# Binding a tyrosine among arginines on ribosomal protein uS15

A helical tyrosine, flanked by arginines and adjoining a patch of leucines, marks this site on uS15, a small ribosomal subunit protein from Metallosphaera sedula.

Target sequence: MNKRRANGSSHSTRPVRTGSPKWVRFSREEVEMLIEELAKKGYTPSMIGIVLRDQYGIPLAKPIIGKKVNQFLKDKGLASQIPEDLFNLIRRAVNVRRHLNEYPGDKTAKKGLEEIESKIRRLSRYYKRVEKLPQDWTYDPAKAELLVSASS

Starting 66-residue minibinder: MRELRSEREEVMEILETDDEREMFEIYMDFLDDPDAGEELRERLERFERVMRERLRRYLRRRRRRS

Backbone model:
């Protein structure tokens, strides 16, 4: 990281504003503030990256803020608090629910969904007890759909 | 390796708290579930070891009549 000074051994010159929309380089502080606001609105790190790229012309946040969006949010206490295995269960539930929307008479899938959702509720209670999940967190199929869609 | 699943009724006799009952239900849910992450799997393995030792002692006492 100590190679910032014009990238010492690099051929590159000082960047020129080139044609990105808005033609504005955002400062580190501006990008950080934007990331925080998006996280507070419920955007995942993946969605934040897409918003920065598509709406603000920032293809990669890491060169600007010095770390990945997920790590930045962890440092600020805004990271997603969904443990990986709970998220995997939620993704399975969403996939099965999507299948059932198209094939409502599939009783095997309906039973599978009930079993997955039972696991989700039980595991979430455990994670609340060990403080890896906020106490006020709840499983809501509509929010789960948004969570999985943003992360795919 | 013997899993607690084959001795469910005996395990239910030795569970002492609601937290332990919850953990046993999670164990039964995730024993062979590929979605169990490494951290959860390690926790369930520790739980299994503790319960197997407690179960072993319980069963030995039950066999001894005096």
């Amino acid at each position: 990281m100590n190679k910032r000074r014009a990238n010492g051994s690099s051929h590159s010159t000082r960047p020129v504003r080139t044609g990105s929309p808005k033609w504005v380089r955002f400062s580190r502080e501006e990008v950080e503030m934007l990331i925080e606001e998006l996280a507070k609105k419920g955007y995942t790190p993946s969605m934040i990256g897409i918003v920065l790229r598509d709406q603000y012309g920032i293809p990669l946040a890491k060169p600007i803020i010095g770390k990945k969006v997920n790590q930045f949010l962890k440092d600020k206490g805004l990271a997603s608090q969904i443990p990986e295995d709970l998220f995997n269960l939620i993704r399975r539930a969403v996939n099965v629910r999507r299948h059932l929307n198209e094939y409502p008479g599939d009783k095997t899938a309906k039973k599978g969904l009930e079993e997955i959702e039972s696991k989700i509720r039980r595991l979430s209670r455990y994670y609340k007890r060990v403080e890896k999940l906020p106490q006020d967190w709840t499983y809501d199929p509509a929010k789960a759909e948004l969570l999985v869609s943003a992360s795919s | 390796m013997r899993e607690l699943r084959s001795e469910r009724e005996e395990v239910m006799e030795i569970l002492e708290t609601d937290d332990e009952r919850e953990m046993f239900e999670i164990y039964m849910d995730f024993l062979d579930d590929p979605d169990a992450g490494e951290e959860l799997r390690e926790r369930l393995e520790r739980f299994e070891r503790v319960m197997r030792e407690r179960l072993r002692r319980y069963l030995r006492r039950r066999r001894r009549r005096s």

The binder lays its second helix against that tyrosine, Tyr126, and the target's Arg122, Arg125 and Arg129. The following loop and third helix reach target Asp85 and Lys132. Every structure and binding outcome here is computed, and none is measured. Each round mutates the parent, meaning the best design so far, and is judged against it.

## The second helix and the arginines

Round 1 changes binder glutamate 22 to histidine, leucine 31 to lysine and alanine 36 to valine. Glu22 lies against target Tyr126 and pairs with Arg125 and Arg129, Leu31 has no lasting contact, and Ala36 grazes target Asp85. Predicted binding is essentially unchanged. His22 trades the salt bridges for packing on Arg129 and a hydrogen bond to Tyr126's backbone, perhaps an even exchange.

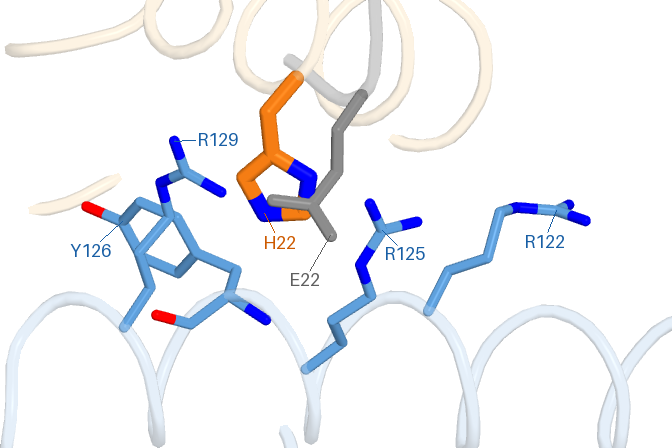
Glutamate 22 to histidine near target Arg125, Tyr126 and Arg129, with the old side chain gray, the new orange and the target blue. Throughout, dashed lines are the polar contacts of just the one model drawn; some don't hold up in repeat predictions, and the text doesn't count them.

Round 2 combines glutamate 22 to histidine with glutamate 7 to histidine, off the interface, and isoleucine 26 to leucine, which rests on target Arg122, Leu123 and Tyr126. The set is predicted to strengthen binding and becomes the parent. His22 hydrogen-bonds to Arg129 and the Arg122 backbone, while Leu26 keeps the same neighbours. Leucine's shape may fit them better, although no mutation is isolated.

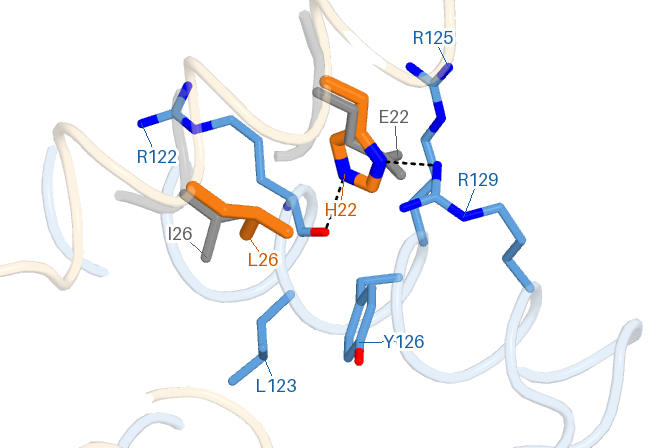
Glutamate 22 to histidine and isoleucine 26 to leucine, with target Arg122, Leu123 and Tyr126.

Round 3 takes aspartate 18 to glutamate, aspartate 29 to glutamine and glutamate 39 to aspartate. Asp18 brushes target Arg125; Asp29 and Glu39 pair with target Arg122 and Lys132 respectively. Binding is predicted to weaken greatly. Glu18 gains a salt bridge and Asp39 keeps one, but Gln29 only hydrogen-bonds and packs, and Leu26 leaves target Leu123. That lost hydrophobic contact may contribute.

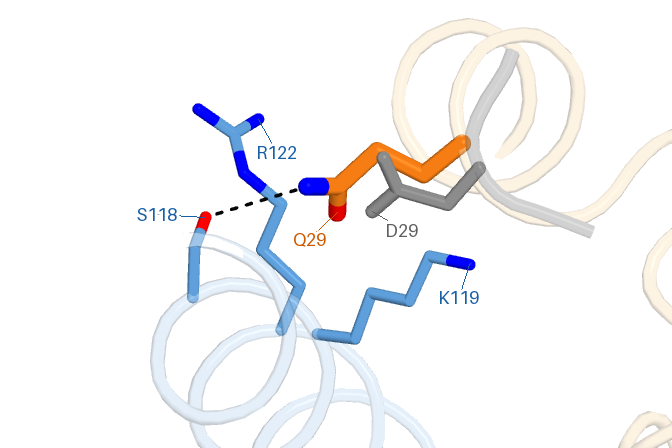
Aspartate 29 to glutamine, with target Ser118, Lys119 and Arg122.

In round 4, aspartate 19 to glutamate and glutamate 39 to methionine alter the salt-bridge partners of target Arg129 and Lys132. The prediction hardly moves, so the parent stays. Glu19 keeps its bridge, and Met39 lies along target Tyr127 and Lys132, where packing may compensate for charge.

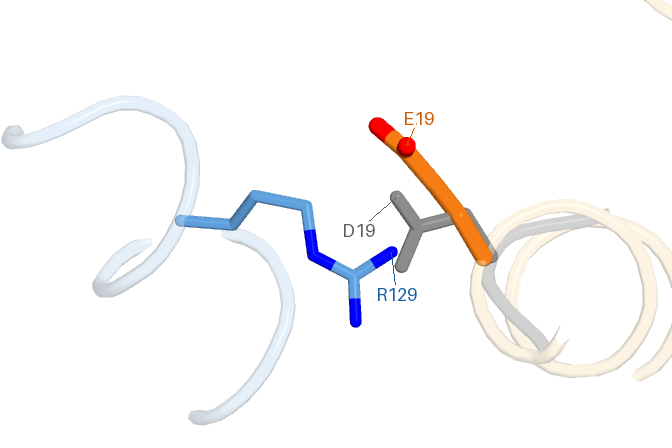
Aspartate 19 to glutamate, with target Arg129.

Round 5 makes histidine 22 to aspartate and aspartate 29 to glutamine, both at residues bonded to target Arg122. Modelled binding holds level. Asp22 forms salt bridges with Arg122 and Arg125, possibly replacing the one given up by Gln29, which hydrogen-bonds to target Ser118.

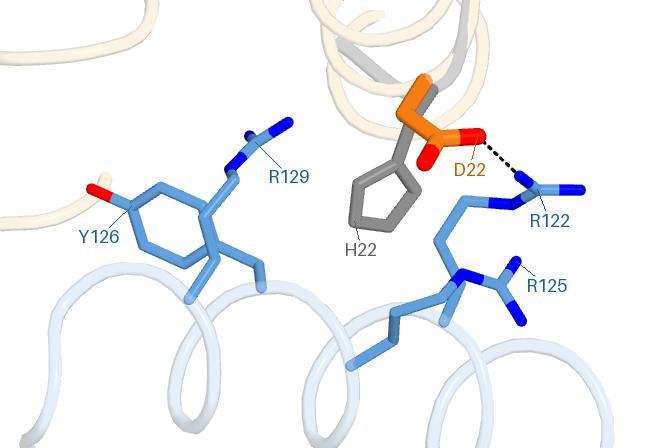
Histidine 22 to aspartate, with target Arg122, Arg125, Tyr126 and Arg129.

## Around the central tyrosine

Round 6 brings aspartate 18 to glutamate and arginine 43 to leucine, where the old residues only skim target Arg125 and Tyr126 respectively. The pair is predicted to weaken binding sharply. Glu18 bridges to Arg125, and Leu43 meets Tyr126 as binder Leu40 loses it. Glu18 is suspect, having also appeared in round 3, but the contacts do not explain so large a drop.

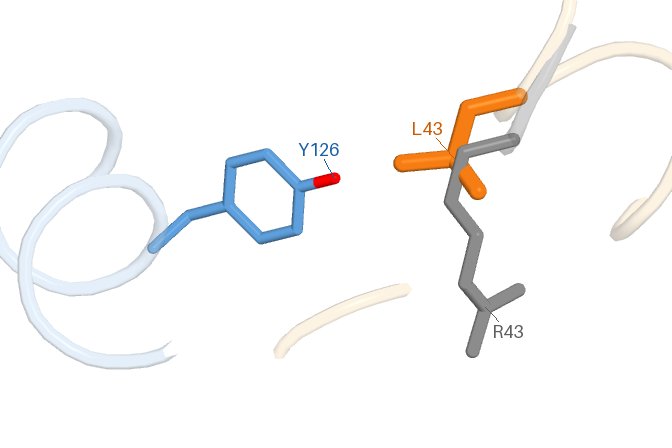
Arginine 43 to leucine, with target Tyr126.

Round 7 changes histidine 22 to asparagine, glycine 37 to serine and arginine 62 to leucine. His22 sits against target Arg125 and Tyr126, Gly37's backbone bonds to target Asp85, and binder Arg62 has no steady partner. Predicted binding weakens. Ser37 adds a hydrogen bond to Asp85, but Asn22 makes only a hydrogen bond to Arg125, so the ring's packing may be missed.

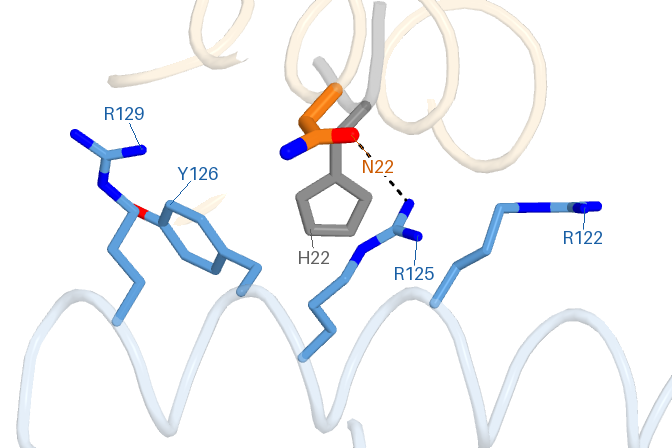
Histidine 22 to asparagine, with target Arg122, Arg125, Tyr126 and Arg129.

Histidine 22 to asparagine returns in round 8, with arginine 43 to aspartate at the edge of target Tyr126. A slight weakening is predicted. Asp43 hydrogen-bonds to the tyrosine and packs against it, while Asn22 loses Tyr126 and Arg129. Asparagine may fall short because it offers neither histidine's ring nor an acid's charge.

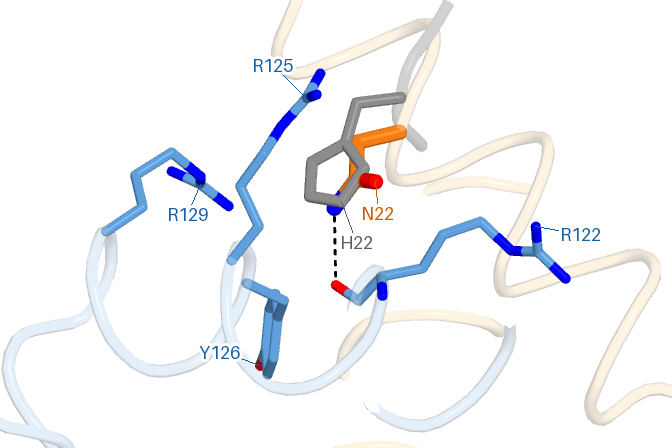
Histidine 22 to asparagine, beside target Tyr126 and its neighbouring arginines.

## The loop and the edges of the site

Round 9 takes aspartate 29 to glutamine, glycine 37 to arginine and glutamate 39 to tyrosine, whose target partners include Arg122, Asp85 and Lys132 respectively. Binding is predicted to weaken severely, and the binder finds no reliable placement. Removing two acids and adding an arginine plausibly suits this basic surface poorly.

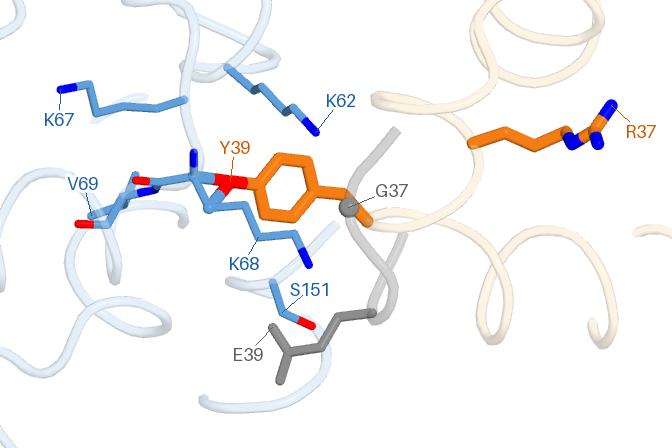
Glutamate 39 to tyrosine and glycine 37 to arginine, parent superposed, with target Lys62, Lys67 and Lys68.

Round 10 makes aspartate 35 to glycine and glutamate 38 to arginine. Asp35 pairs with target Arg92, whereas Glu38 has no stable contact. The mutations are predicted to strengthen binding slightly, and both carry forward. Gly35 merely grazes target Asp85 and Arg38 stays free, so contacts do not explain the gain; glycine might ease the loop's turn.

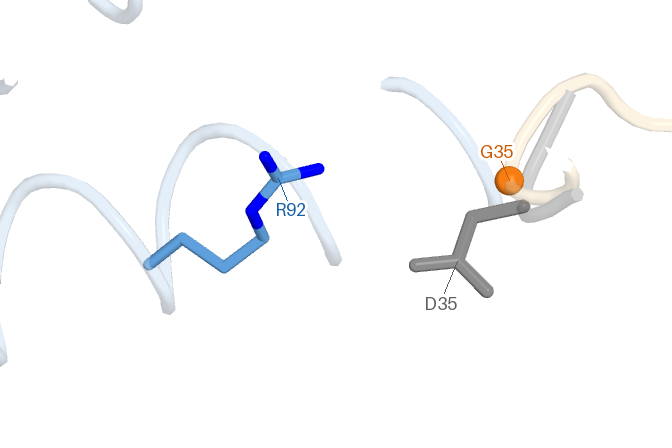
Aspartate 35 to glycine, with target Arg92.

In round 11, glycine 37 to serine, at the backbone contact with target Asp85, joins isoleucine 14 to valine and serine 66 to glutamine, both off the interface. Computed binding is about the same, and the parent stands. Ser37 adds hydrogen bonds to Asp85 and target Tyr127 without evident net benefit.

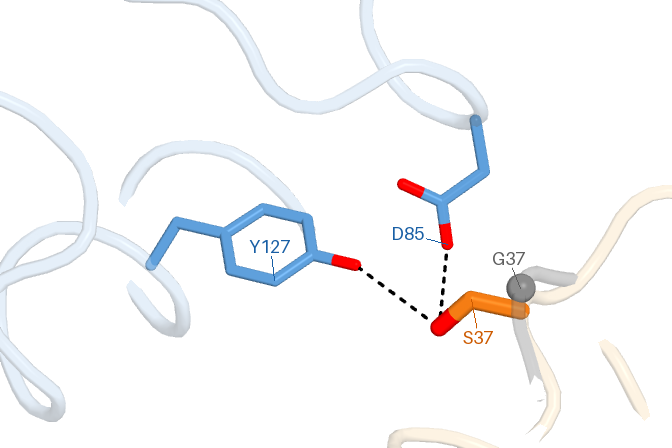
Glycine 37 to serine, with target Asp85 and Tyr127.

Round 12 changes aspartate 19 to tryptophan and histidine 22 to tryptophan. Asp19 pairs with target Arg129, and His22 contacts target Arg122, Arg125 and Tyr126. Predicted binding weakens drastically, leaving no trustworthy pose. Two large rings probably crowd the target helix, and an acid is lost besides.

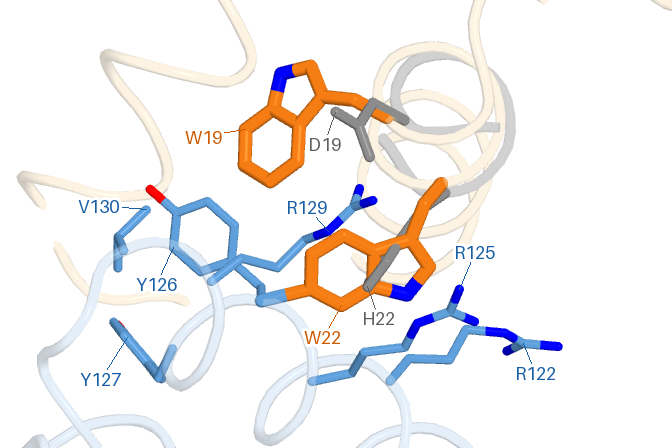
Aspartate 19 and histidine 22 to tryptophan, with target Arg125, Tyr126 and Arg129.

Round 13 combines glycine 37 to serine, arginine 43 to aspartate and glutamate 48 to glutamine. Gly37 holds target Asp85, Arg43 skims target Tyr126, and Glu48 has no regular partner. This design is predicted to strengthen binding and becomes the parent. Ser37 keeps the backbone bond and adds one to target Tyr127, while Asp43 hydrogen-bonds to Tyr126. Engaging both tyrosines may help, though neither mutation brought a gain in its earlier company.

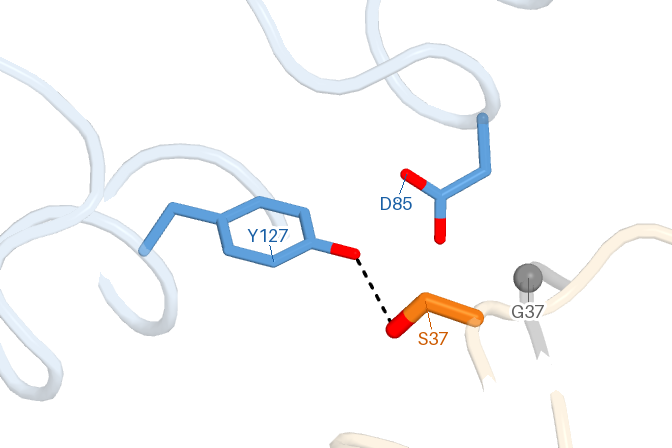
Glycine 37 to serine, beside target Asp85 and Tyr127.

## The leucine patch and its rim

Round 14 takes glycine 35 to histidine, serine 37 to arginine and leucine 40 to phenylalanine. The first two sit by target Asp85, and Leu40 leans on target Tyr126. A large weakening is predicted. The binder docks differently, with His35 on target Arg129, Phe40 on Arg122 and Leu123, and Arg37 unengaged. The original arrangement may lack room for this bulk.

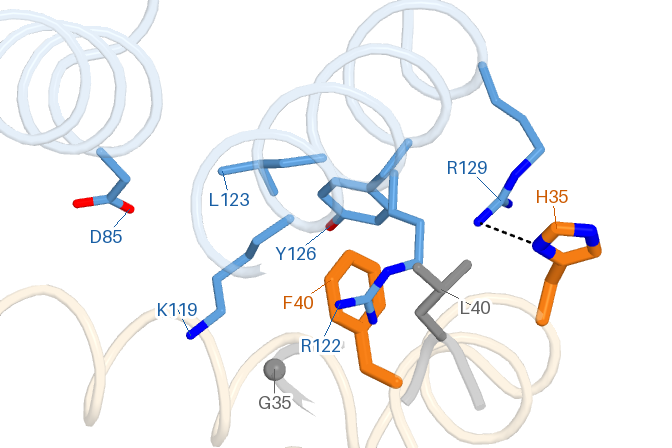
Leucine 40 to phenylalanine and glycine 35 to histidine, with target Arg122, Leu123 and Arg129.

Round 15 makes phenylalanine 30 to methionine, serine 37 to tyrosine and aspartate 43 to valine. Phe30 covers target Leu89 and Leu123, and the other two bond to the target tyrosines. Together they are predicted to weaken binding greatly. No dependable complex emerges, perhaps because hydrophobic packing and hydrogen bonds are disturbed at once.

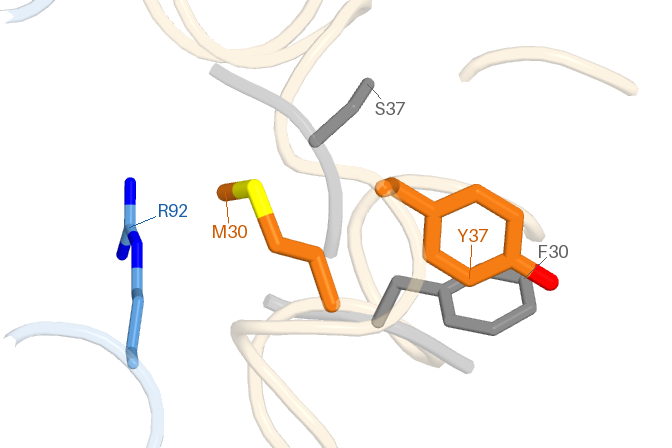
Phenylalanine 30 to methionine and serine 37 to tyrosine, parent superposed, with target Arg92.

Round 16 changes aspartate 19 to glutamine, aspartate 29 to glutamine and alanine 36 to asparagine. Between them the acids pair with target Arg122, Arg125 and Arg129; Ala36 brushes target Asp85. Modelled binding weakens. The glutamines still touch arginines, Asn36 remains peripheral, and Leu26 again leaves target Leu123. Lost charge pairing is a likely cause, with no new acid to compensate as in round 5.

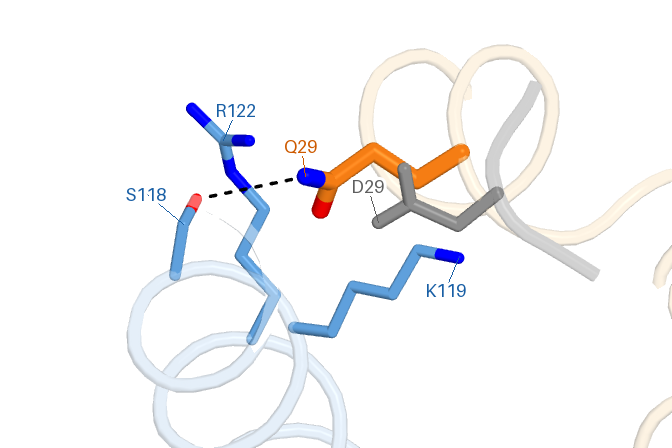
Aspartate 29 to glutamine, beside target Ser118, Lys119 and Arg122.

Round 17 brings histidine 22 to alanine, glutamate 25 to tryptophan and leucine 40 to tyrosine. Glu25 rests on target Arg122, Leu40 on target Tyr126, and His22 on both. Binding is predicted to weaken steeply, with the docking left uncertain. Stripping one side chain while enlarging two may spoil the fit.

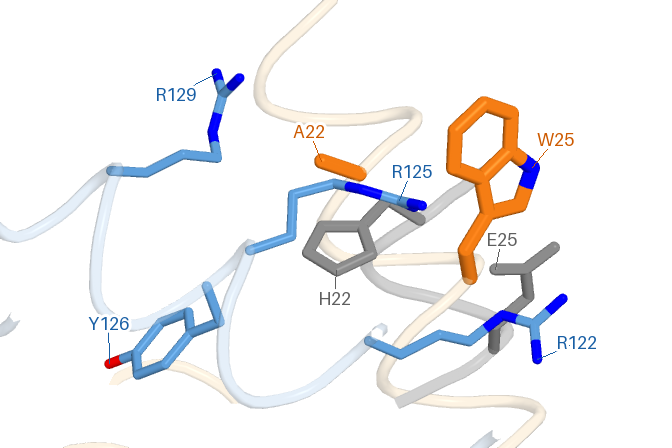
Histidine 22 to alanine and glutamate 25 to tryptophan, with target Arg122, Arg125 and Tyr126.

Round 18 pairs histidine 22 to aspartate with leucine 26 to tyrosine. Both old residues touch target Arg122 and Tyr126, and Leu26 also reaches Leu123. The prediction is for far weaker binding, without a settled pose. Since Asp22 is tolerated in round 5, the larger, more polar Tyr26 is the likelier cause.

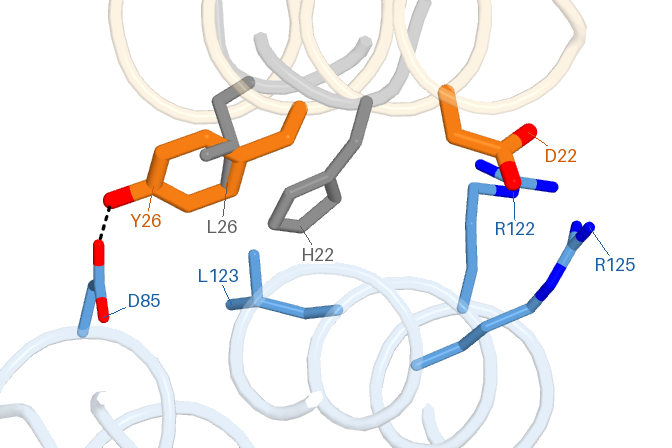
Histidine 22 to aspartate and leucine 26 to tyrosine, parent superposed, with target Arg122, Leu123 and Arg125.

## The whole interface

The best design comes from round 13 and is predicted to bind far more strongly than the start. It carries His7, His22, Leu26, Gly35, Ser37, Arg38, Asp43 and Gln48.

Final sequence: MRELRSHREEVMEILETDDERHMFELYMDFLDDPGASRELREDLERFQRVMRERLRRYLRRRRRRS

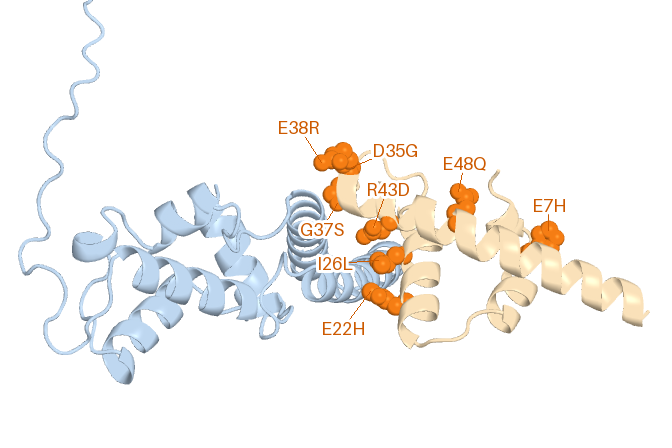
The final complex, target pale blue and binder pale orange, with side chains that differ from the start as orange spheres.

The predictions favor a hydrophobic centre of binder Leu26, Phe30 and Leu40 over target Leu89, Leu123 and Tyr126. Around it they favor aspartates at binder positions 18 and 29 and either acid at 19, facing the arginines. Position 22 suits histidine or an acid, and 39 accepts glutamate or methionine beside target Lys132. A small residue at 37 preserves the backbone bond to target Asp85, and Ser37 with Asp43 engages both tyrosines.

Because mutations always come in groups, the cautions are inferences: avoid bulky replacements at binder positions 22, 26, 37 and 40, asparagine at 22, glutamate at 18, and uncompensated loss of the acids facing the target's arginines.